How do you get a protein to hold on to a surface made mostly of hydrocarbon? The site on this target, a DUF234 domain-containing protein from Euryarchaeota, offered strands lined with aliphatic and aromatic side chains, bordered by helices, loops and a few charges. A partner had to cover those greasy groups without crowding them or stranding polar atoms away from water. Our binder was a nanobody, numbered here sequentially along its chain, like the target. Every structure and binding outcome you will meet came from computation, and none from a laboratory measurement.

Here is the target: MGRWWHKGEEIDIVALNKETREIAIFECKWSRVDEKRAERILDSLKNKAPLLKWYNGKRKEYYGVVGKTIEGKENLREKGYLVFDLKDLESVSF

And here is the starting nanobody: QVQLVESGGGLVQAGGSLRLSCAASGSISIINIMGWYRQAPGKQRELVAAILPLGSIKYADSVKGRFTLSRDNAKNTVYLQMNSLKPEDTAVYYCNVLSTRRYWGQGTQVTVSS

Folding the sequences together gives this model.
Amino acid sequence: MGRWWHKGEEIDIVALNKETREIAIFECKWSRVDEKRAERILDSLKNKAPLLKWYNGKRKEYYGVVGKTIEGKENLREKGYLVFDLKDLESVSF
Amino acid sequence: QVQLVESGGGLVQAGGSLRLSCAASGSISIINIMGWYRQAPGKQRELVAAILPLGSIKYADSVKGRFTLSRDNAKNTVYLQMNSLKPEDTAVYYCNVLSTRRYWGQGTQVTVSS
């Protein structure tokens, strides 16, 4: 897991699983992130993914955001994104 | 499709130890939150310990220094070593994984007698 940059592009976190050929690409925003901003961040990550030269076209890709608070997490997760914030660790009512 | 299989609960005297394990089966993302919650009768399900997406571990204040969470990534398994158990630790303990969805185990009872 590490930071990545190429030709003026930067990705905060890149994580690889060599055995499963999976890659996860994340931005960290220690702030409040509304759903539209989260979508723009995720779209940017998708555009940067091809620049990561590692089994391109033969790998499973995950895109995500880690933030203090993220609005619209349910909708973003339904689209297949990985979104995490501090509220994910709070008590859960049933 | 993910299933969580918990084991290791039971009855123990105060001051004793238990080790819980949770094996995840099925496909989960390589970045997730995985850990344990607990629920005592009449209370909300509260966090006990979780491994965060960046690898740090968060513990509830009430268990810091007594409980240790660890993960075997090759087996998609987390372990909760519970030492110096107290009657107030009595609860149903639930394994939890958060990825593109939040998954829960069926729960395992931990009872600490005085």

In the starting model, the binder's CDR1 lay across the target's strands, CDR2 reached target I13, F84 and L89, and CDR3 covered the area around target L82 and D88. The binder's framework met the target's tail. This design was our first lead.

We began with P53->I/S56->I/T100->L, and predicted binding stayed about the same. In CDR2, the binder's proline had touched target F84, and isoleucine also reached I13, F26 and V66. In CDR3, leucine added target Y81 to threonine's G80 and L82, while position 56 remained uninvolved. But binder I33 lost target L89, and binder L98 lost target R77, perhaps cancelling the gains. We kept the starting design.

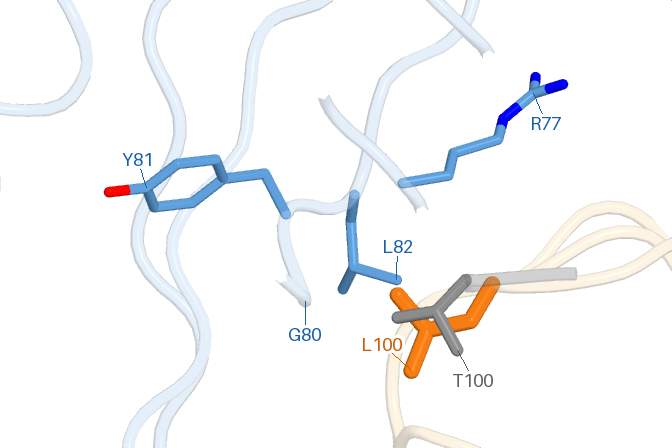
T100->L is shown near target R77, G80, Y81 and L82, with the old side chain gray, the new one orange and the target's residues blue. In every panel, a dashed line is a polar contact in that particular model; some don't hold up in repeat predictions, and the text doesn't count them.

The mutant I30->Y/P53->L/L98->I was predicted to bind more weakly than the current lead. Binder I30 had nestled against target A15 through N17 and E22 through A24, whereas tyrosine touched only N17, suggesting that a flat ring fitted poorly there. Position 53 still met target F84, but position 98 lost target R77.

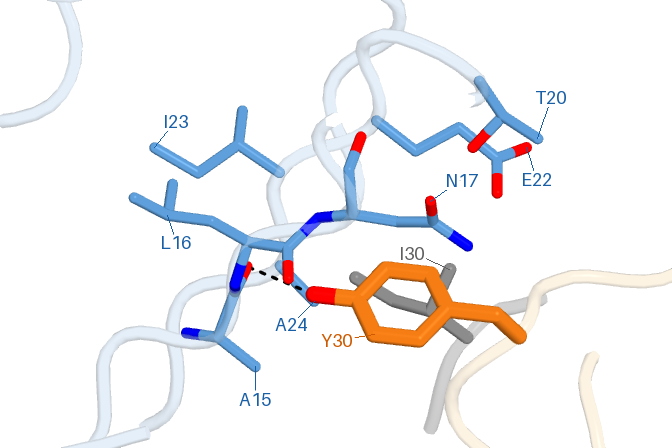
I30->Y is shown with target A15, L16, N17 and E22 through A24.

With I30->K/N32->Q/P53->I/T100->R, we could expect a much weaker binder. The model could not place it reliably, so we had no new contacts to read. Lysine brought a charge to the CDR1 position that had packed against target A15 and A24. That was a plausible cost, though any of the other mutations could have contributed.

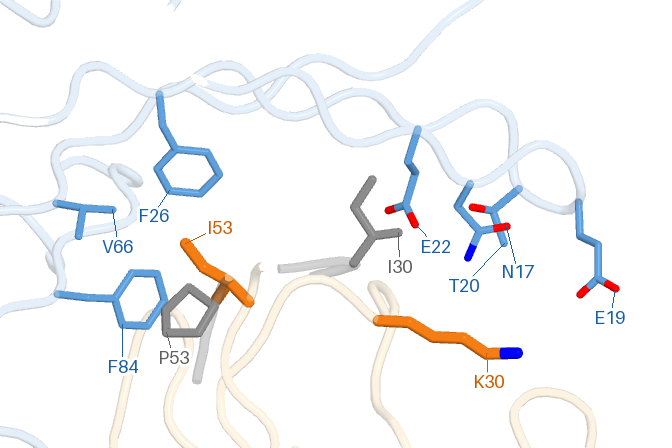
I30->K and P53->I appear with target N17, E22, F26, V66 and F84.

Next came I30->V/L98->G/T100->M, predicted to bind far more weakly. Its position on the target was uncertain. Valine shortened the binder's side chain at 30, and glycine removed the one that had rested on target R77, F84 and D88. Glycine also loosens a backbone, so CDR3 may have lost both packing and shape.

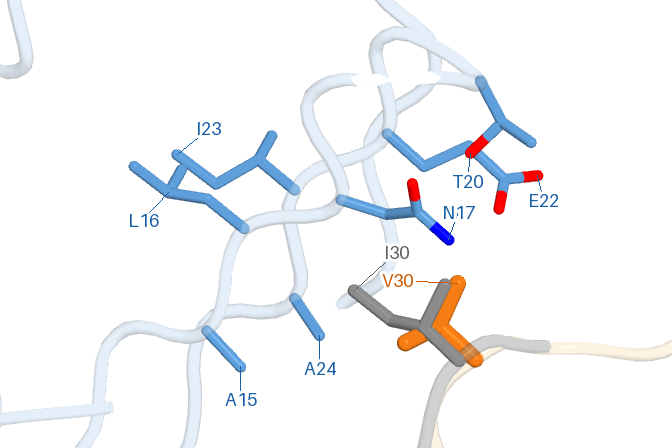
I30->V, overlaid on the lead's pose, is shown near target A15, N17 and A24.

I30->V/I33->V/L98->R/R102->H was expected to be a much weaker binder, and no dependable complex emerged. The valines trimmed CDR1, including the side chain against target F84 and L89. In CDR3, arginine put a positive charge where leucine had touched target R77, inviting repulsion, and histidine replaced the arginine that had hydrogen-bonded to the backbone of target D88.

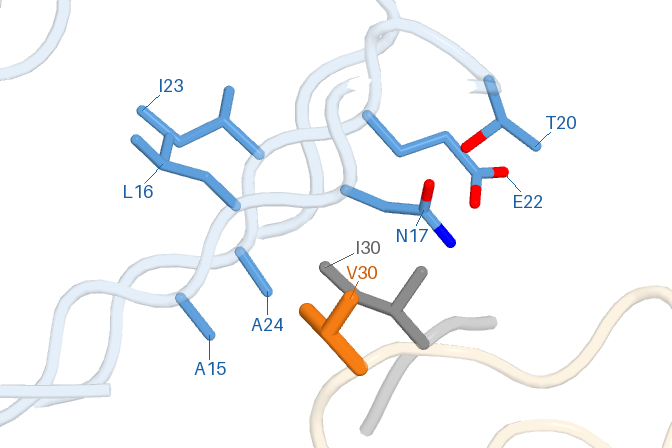
I30->V is drawn among target A15, L16, N17, E22 and A24.

For A50->L/L52->F/L54->V/L98->Y, the prediction was far weaker binding. Binder A50 had grazed target L89, L52 had leaned on it, and L54 had met target I13. Enlarging both neighbours of L89 may have crowded it, although without a trustworthy pose we could not tell. Notice that keeping the side chains largely hydrophobic was not enough.

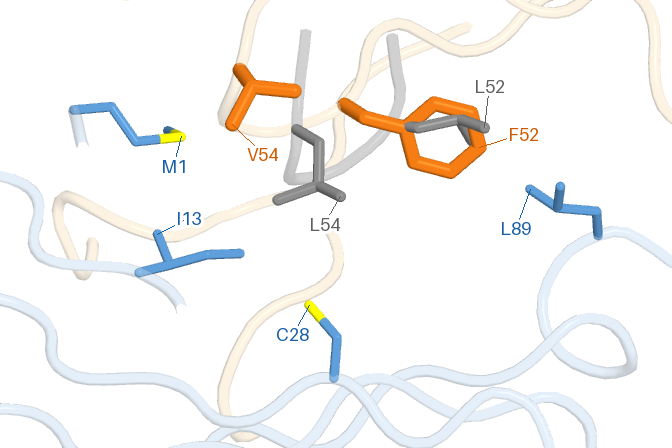
L54->V and L52->F, superimposed on the lead's pose, appear with target M1, I13, C28 and L89.

The combination I30->T/I31->M/I33->S/K58->Y was predicted to bind much more weakly. Threonine hydrogen-bonded to target N17 and E22, while methionine took over the patch that binder I30 had filled, giving up I31's contact with target F26. Serine kept target F84 but lost L89, which position 58 still touched. Even a new salt bridge from binder R102 to target D88 apparently could not pay for the disturbed packing.

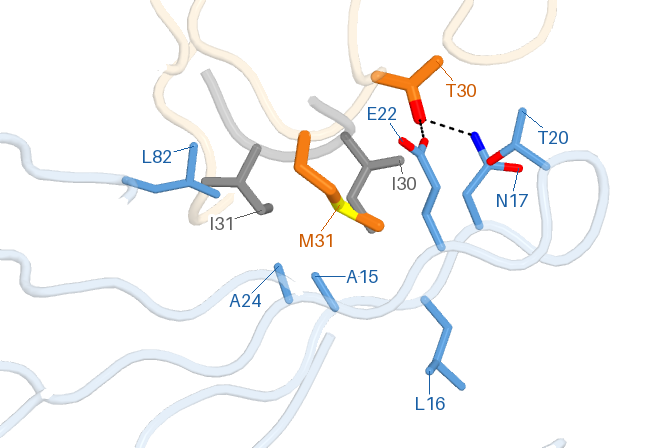
I31->M and I30->T are shown beside target A15, N17, E22, A24 and L82.

We then tried S27->T/K58->T/S99->D/T100->R, which was expected to be a stronger binder. The contacts explained little. Position 27 stayed off the target, 58 drew back from target L89, 99 still only brushed target R77, L82 and F84, and 100 kept target G80 and L82. Binder I31 gained target F84, while binder S29 and L98 lost target Y62 and R77, respectively. Aspartate near R77 might have helped electrostatically, but no salt bridge appeared. All four mutations went forward into the new lead.

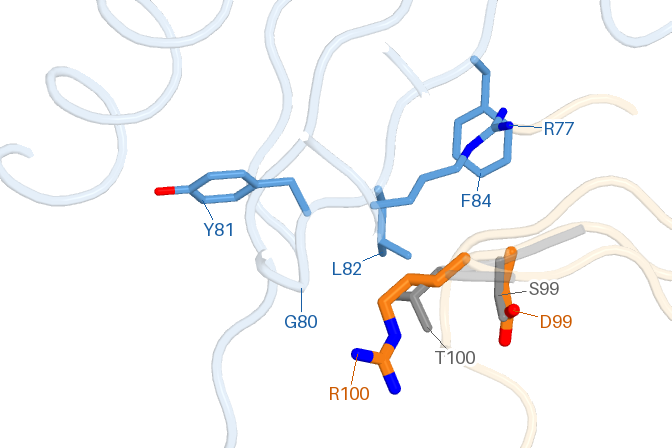
T100->R and S99->D are shown with target R77, G80, Y81, L82 and F84.

Against that lead, I31->L/L52->I/P53->I/T58->Y was predicted to bind far more weakly. The model found no convincing placement. Binder I31 had fitted against target A15, A24, F26 and F84, and binder L52 against target L89. Exchanging leucine and isoleucine preserves size but moves a branch, which might have spoiled either fit. Losing proline could also have relaxed CDR2.

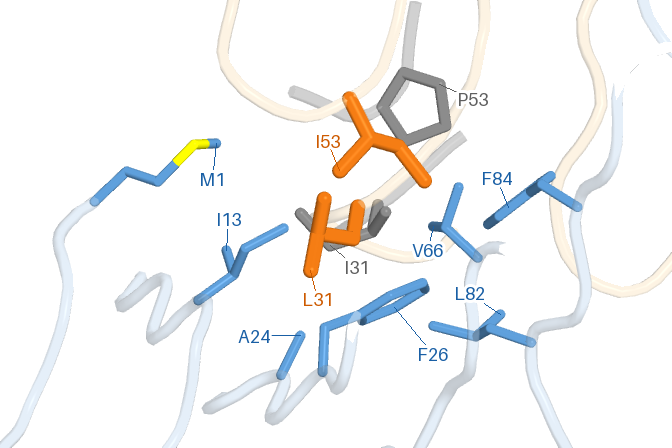
I31->L and P53->I appear near target I13, A24, F26, V66 and F84.

A much weaker binder was predicted for P53->R/L54->I/R100->D, with the complex left uncertain. Binder P53 had rested on target F84, next to L54 on target I13 and C28, so arginine brought charge into hydrophobic surroundings. Aspartate at 100 also offered little hydrocarbon to target L82, where arginine's long stem could have served.

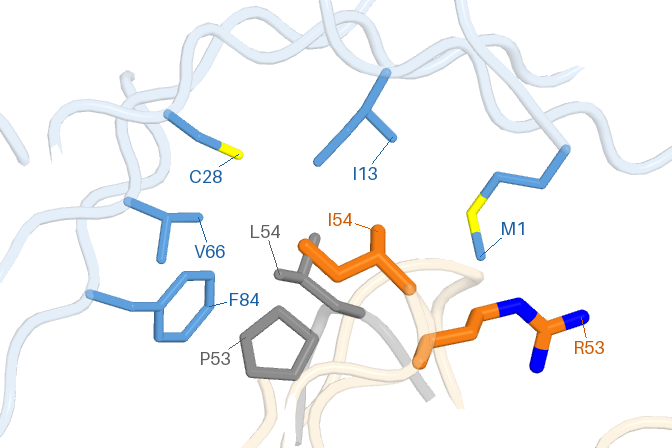
L54->I and P53->R are drawn with target I13, C28, V66 and F84.

T27->S/I33->A/R100->L was expected to bind much more weakly than the current lead. Position 27 made no lasting contact either way, and leucine at 100 added target R77 and Y81. Alanine at 33 kept target F84 but lost L89, as serine had, although binder A50 now met L89. Binder Q44 also lost its packing against target S91. The shortened side chain at 33 seemed the likeliest cause.

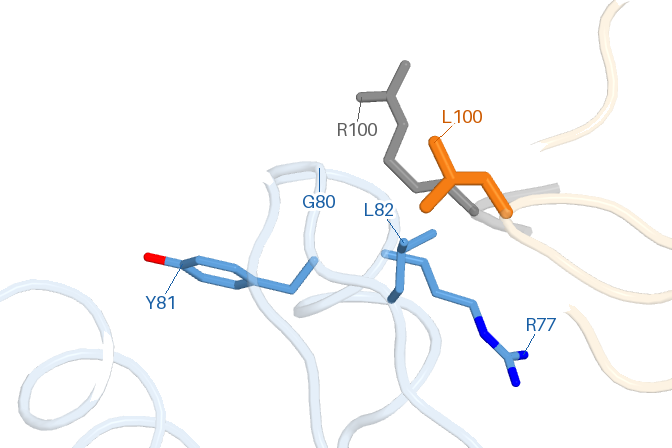
R100->L is shown beside target R77, G80, Y81 and L82.

With N32->E/I33->L/P53->I, binding was predicted to be far weaker, and the pose was unreliable. Binder N32 had just skimmed target F84, while I33 and P53 packed against it. Glutamate may have brought an unwelcome charge close to that ring, but all three mutations bordered the same residue and we could not separate them.

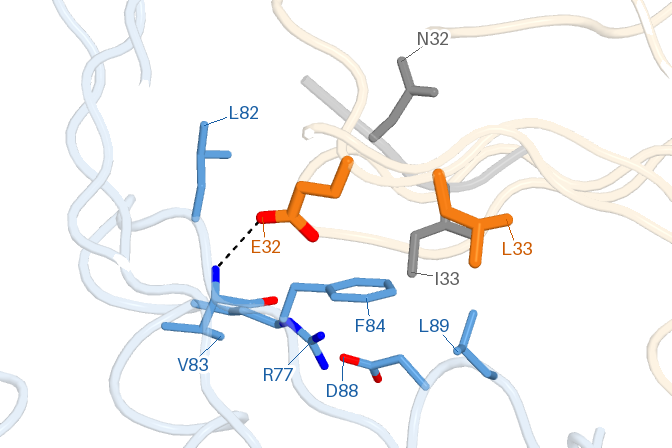
I33->L and N32->E appear with target R77, L82, F84, D88 and L89.

The mutant S29->A/I30->Y/L54->V/D99->P was expected to be a far weaker binder. Alanine let go of target L82, valine kept target I13 but lost C28, and proline only grazed target R77. Tyrosine again met only target N17, this time with a hydrogen bond. Binder I31 lost target F84 too. A new hydrogen bond from binder Y37 to the backbone of target E90 evidently did not compensate.

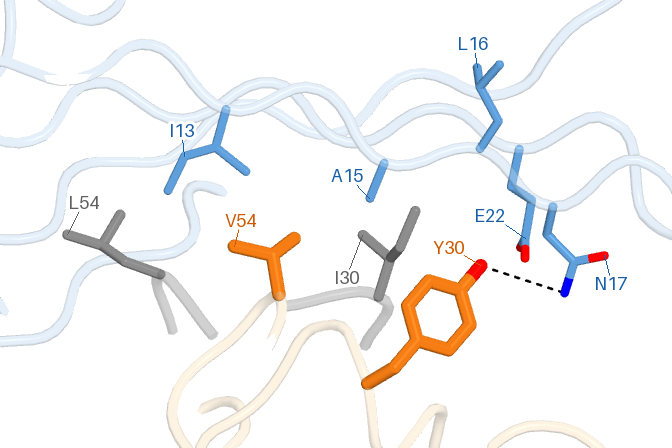
I30->Y and L54->V are shown near target I13, A15, N17 and E22, with the old binder overlaid on the new pose.

For L52->H/L54->M/L98->H/R102->N, the model predicted much weaker binding and could not settle the arrangement. Polar histidines replaced the binder leucines that had covered target L89 and F84, probably a poor trade on such surfaces. Asparagine may also have been too short to reach the backbone of target D88 as arginine had.

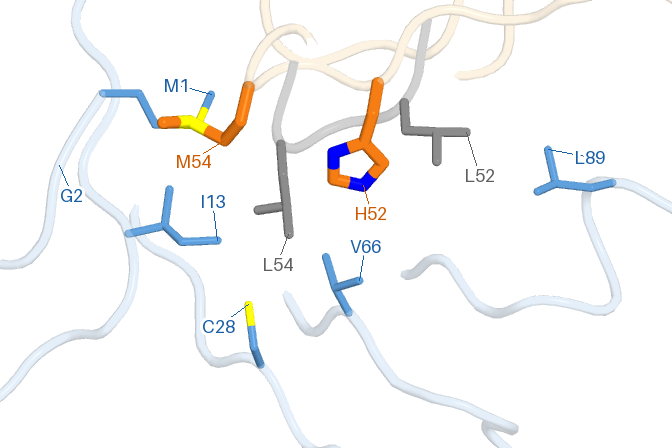
L54->M and L52->H, placed on the lead's pose, are drawn with target I13, C28, V66 and L89.

N32->R/L54->F/D99->K/R102->F was predicted to bind far more weakly. We had no credible pose, but the chemistry suggested problems. Phenylalanine at 102 had no side-chain donor for the backbone of target D88, and lysine at 99 reversed the charge near target R77. Positions 32 and 54 also grew bulkier beside target F84 and I13, respectively.

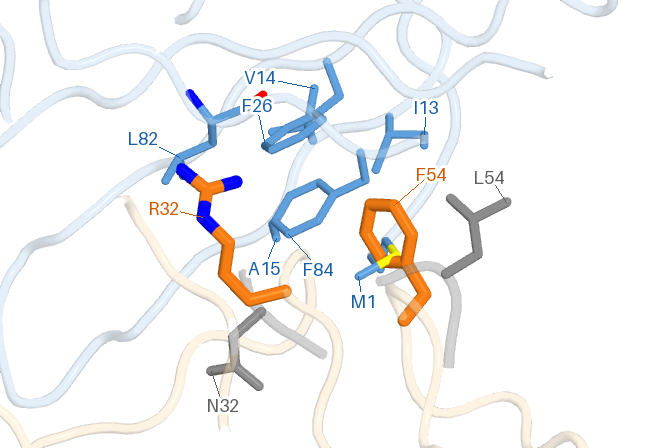
L54->F and N32->R, superimposed on the lead's pose, appear near target I13, F26, L82 and F84.

From S29->T/I33->L/R100->L came a design predicted to bind more tightly. Threonine, with its extra methyl group, touched target Y62 as well as L82. Leucine at 33 preserved target F84 and L89, and leucine at 100 added target Y81 to G80 and L82. Elsewhere, binder L54 reached target V66 and binder L98 regained target R77. Both new leucines had appeared in mutants with weaker predicted binding, so their company mattered, and no single mutation could take the credit. This became the current lead.

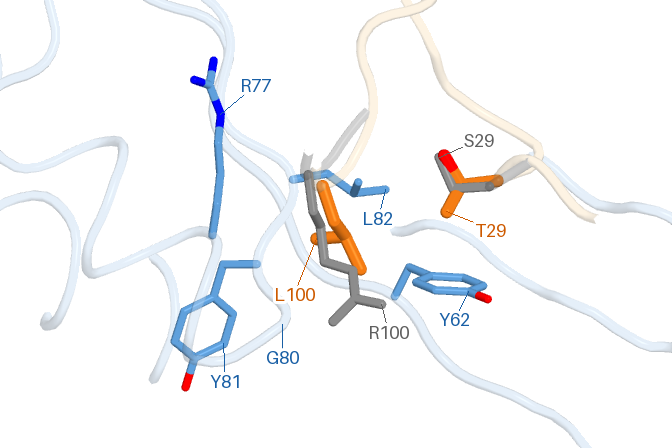
R100->L and S29->T are shown with target Y62, R77, G80, Y81 and L82.

I31->E/L54->F/L100->A was expected to be a much weaker binder than that lead, and its placement was doubtful. Glutamate put a carboxylate where isoleucine had met target A15, A24, F26 and F84, and shedding water there would probably be costly. Phenylalanine added bulk near target I13 and V66, while alanine removed most of the side chain covering target Y81 and L82.

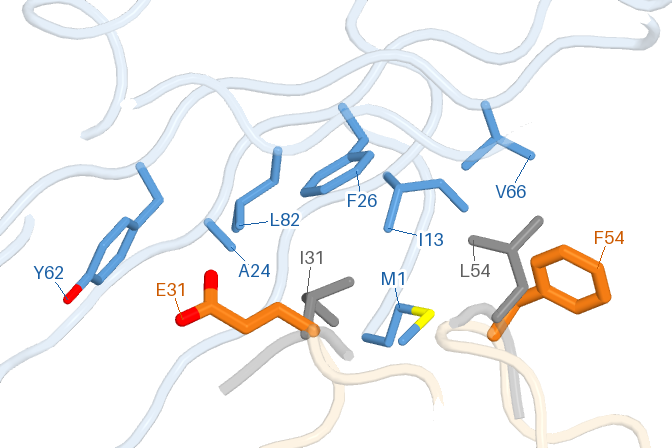
L54->F and I31->E, overlaid on the lead's pose, are shown with target I13, A24, F26 and V66.

With I30->V/I31->Q/L33->E, the prediction was far weaker binding, with no well-defined complex. Valine shortened the binder's contact with the target's strands, glutamine put an amide toward target F26, and glutamate put a charge toward target F84 and L89. Together they probably stripped CDR1 of much of its hydrophobic face.

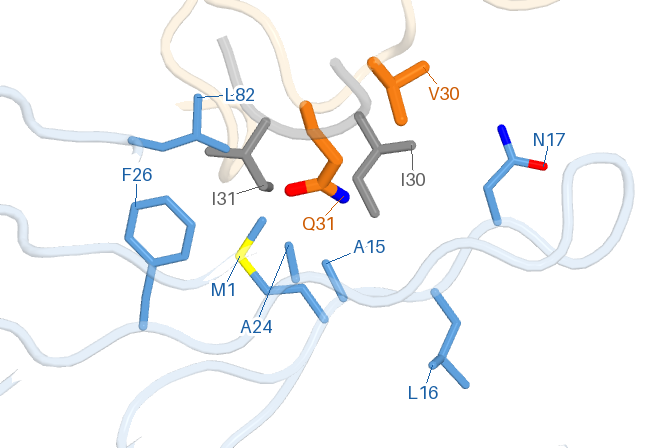
I31->Q and I30->V, set on the lead's pose, appear near target A15, N17, A24 and F26.

The best design overall therefore carried S27->T/S29->T/I33->L/K58->T/S99->D/T100->L relative to the start. It was predicted to bind more tightly than the starting nanobody, and its interface was modelled with confidence.

Here is its sequence: QVQLVESGGGLVQAGGSLRLSCAASGTITIINLMGWYRQAPGKQRELVAAILPLGSITYADSVKGRFTLSRDNAKNTVYLQMNSLKPEDTAVYYCNVLDLRRYWGQGTQVTVSS

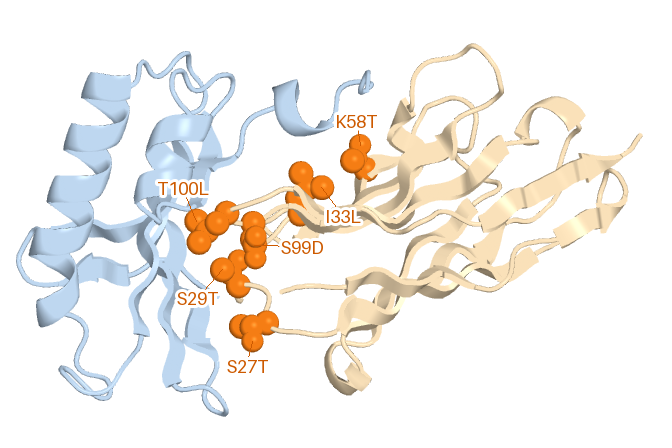
The whole final complex is shown with the target pale blue, the binder pale orange and the side chains that differ from the start as orange spheres.

So what did this target want? The predictions favored well-fitted aliphatic side chains. In CDR1, that meant isoleucine at binder positions 30 and 31, over target A15, A24 and F26, and isoleucine or leucine at 33, long enough to reach both target F84 and L89. In CDR2, they favored keeping L52 on target L89 and L54 on target I13, with proline between them, although one mutant tolerated isoleucine at 53. In CDR3, they favored L98 over target F84, and R102 for its hydrogen bond to the backbone of target D88. Binder Y37, Q44, R45 and W104, never varied, held the stretch from target D88 to F94.

The edges allowed more choice. Binder position 100 accommodated threonine, arginine or leucine, and the best design combined leucine there with threonine at 29, beside target Y62 and L82. Because mutations always came in groups, these preferences remained inferences. What the predictions argued against was shrinking the central side chains, replacing them with aromatic rings, or putting polar and charged groups where hydrocarbon had covered the target.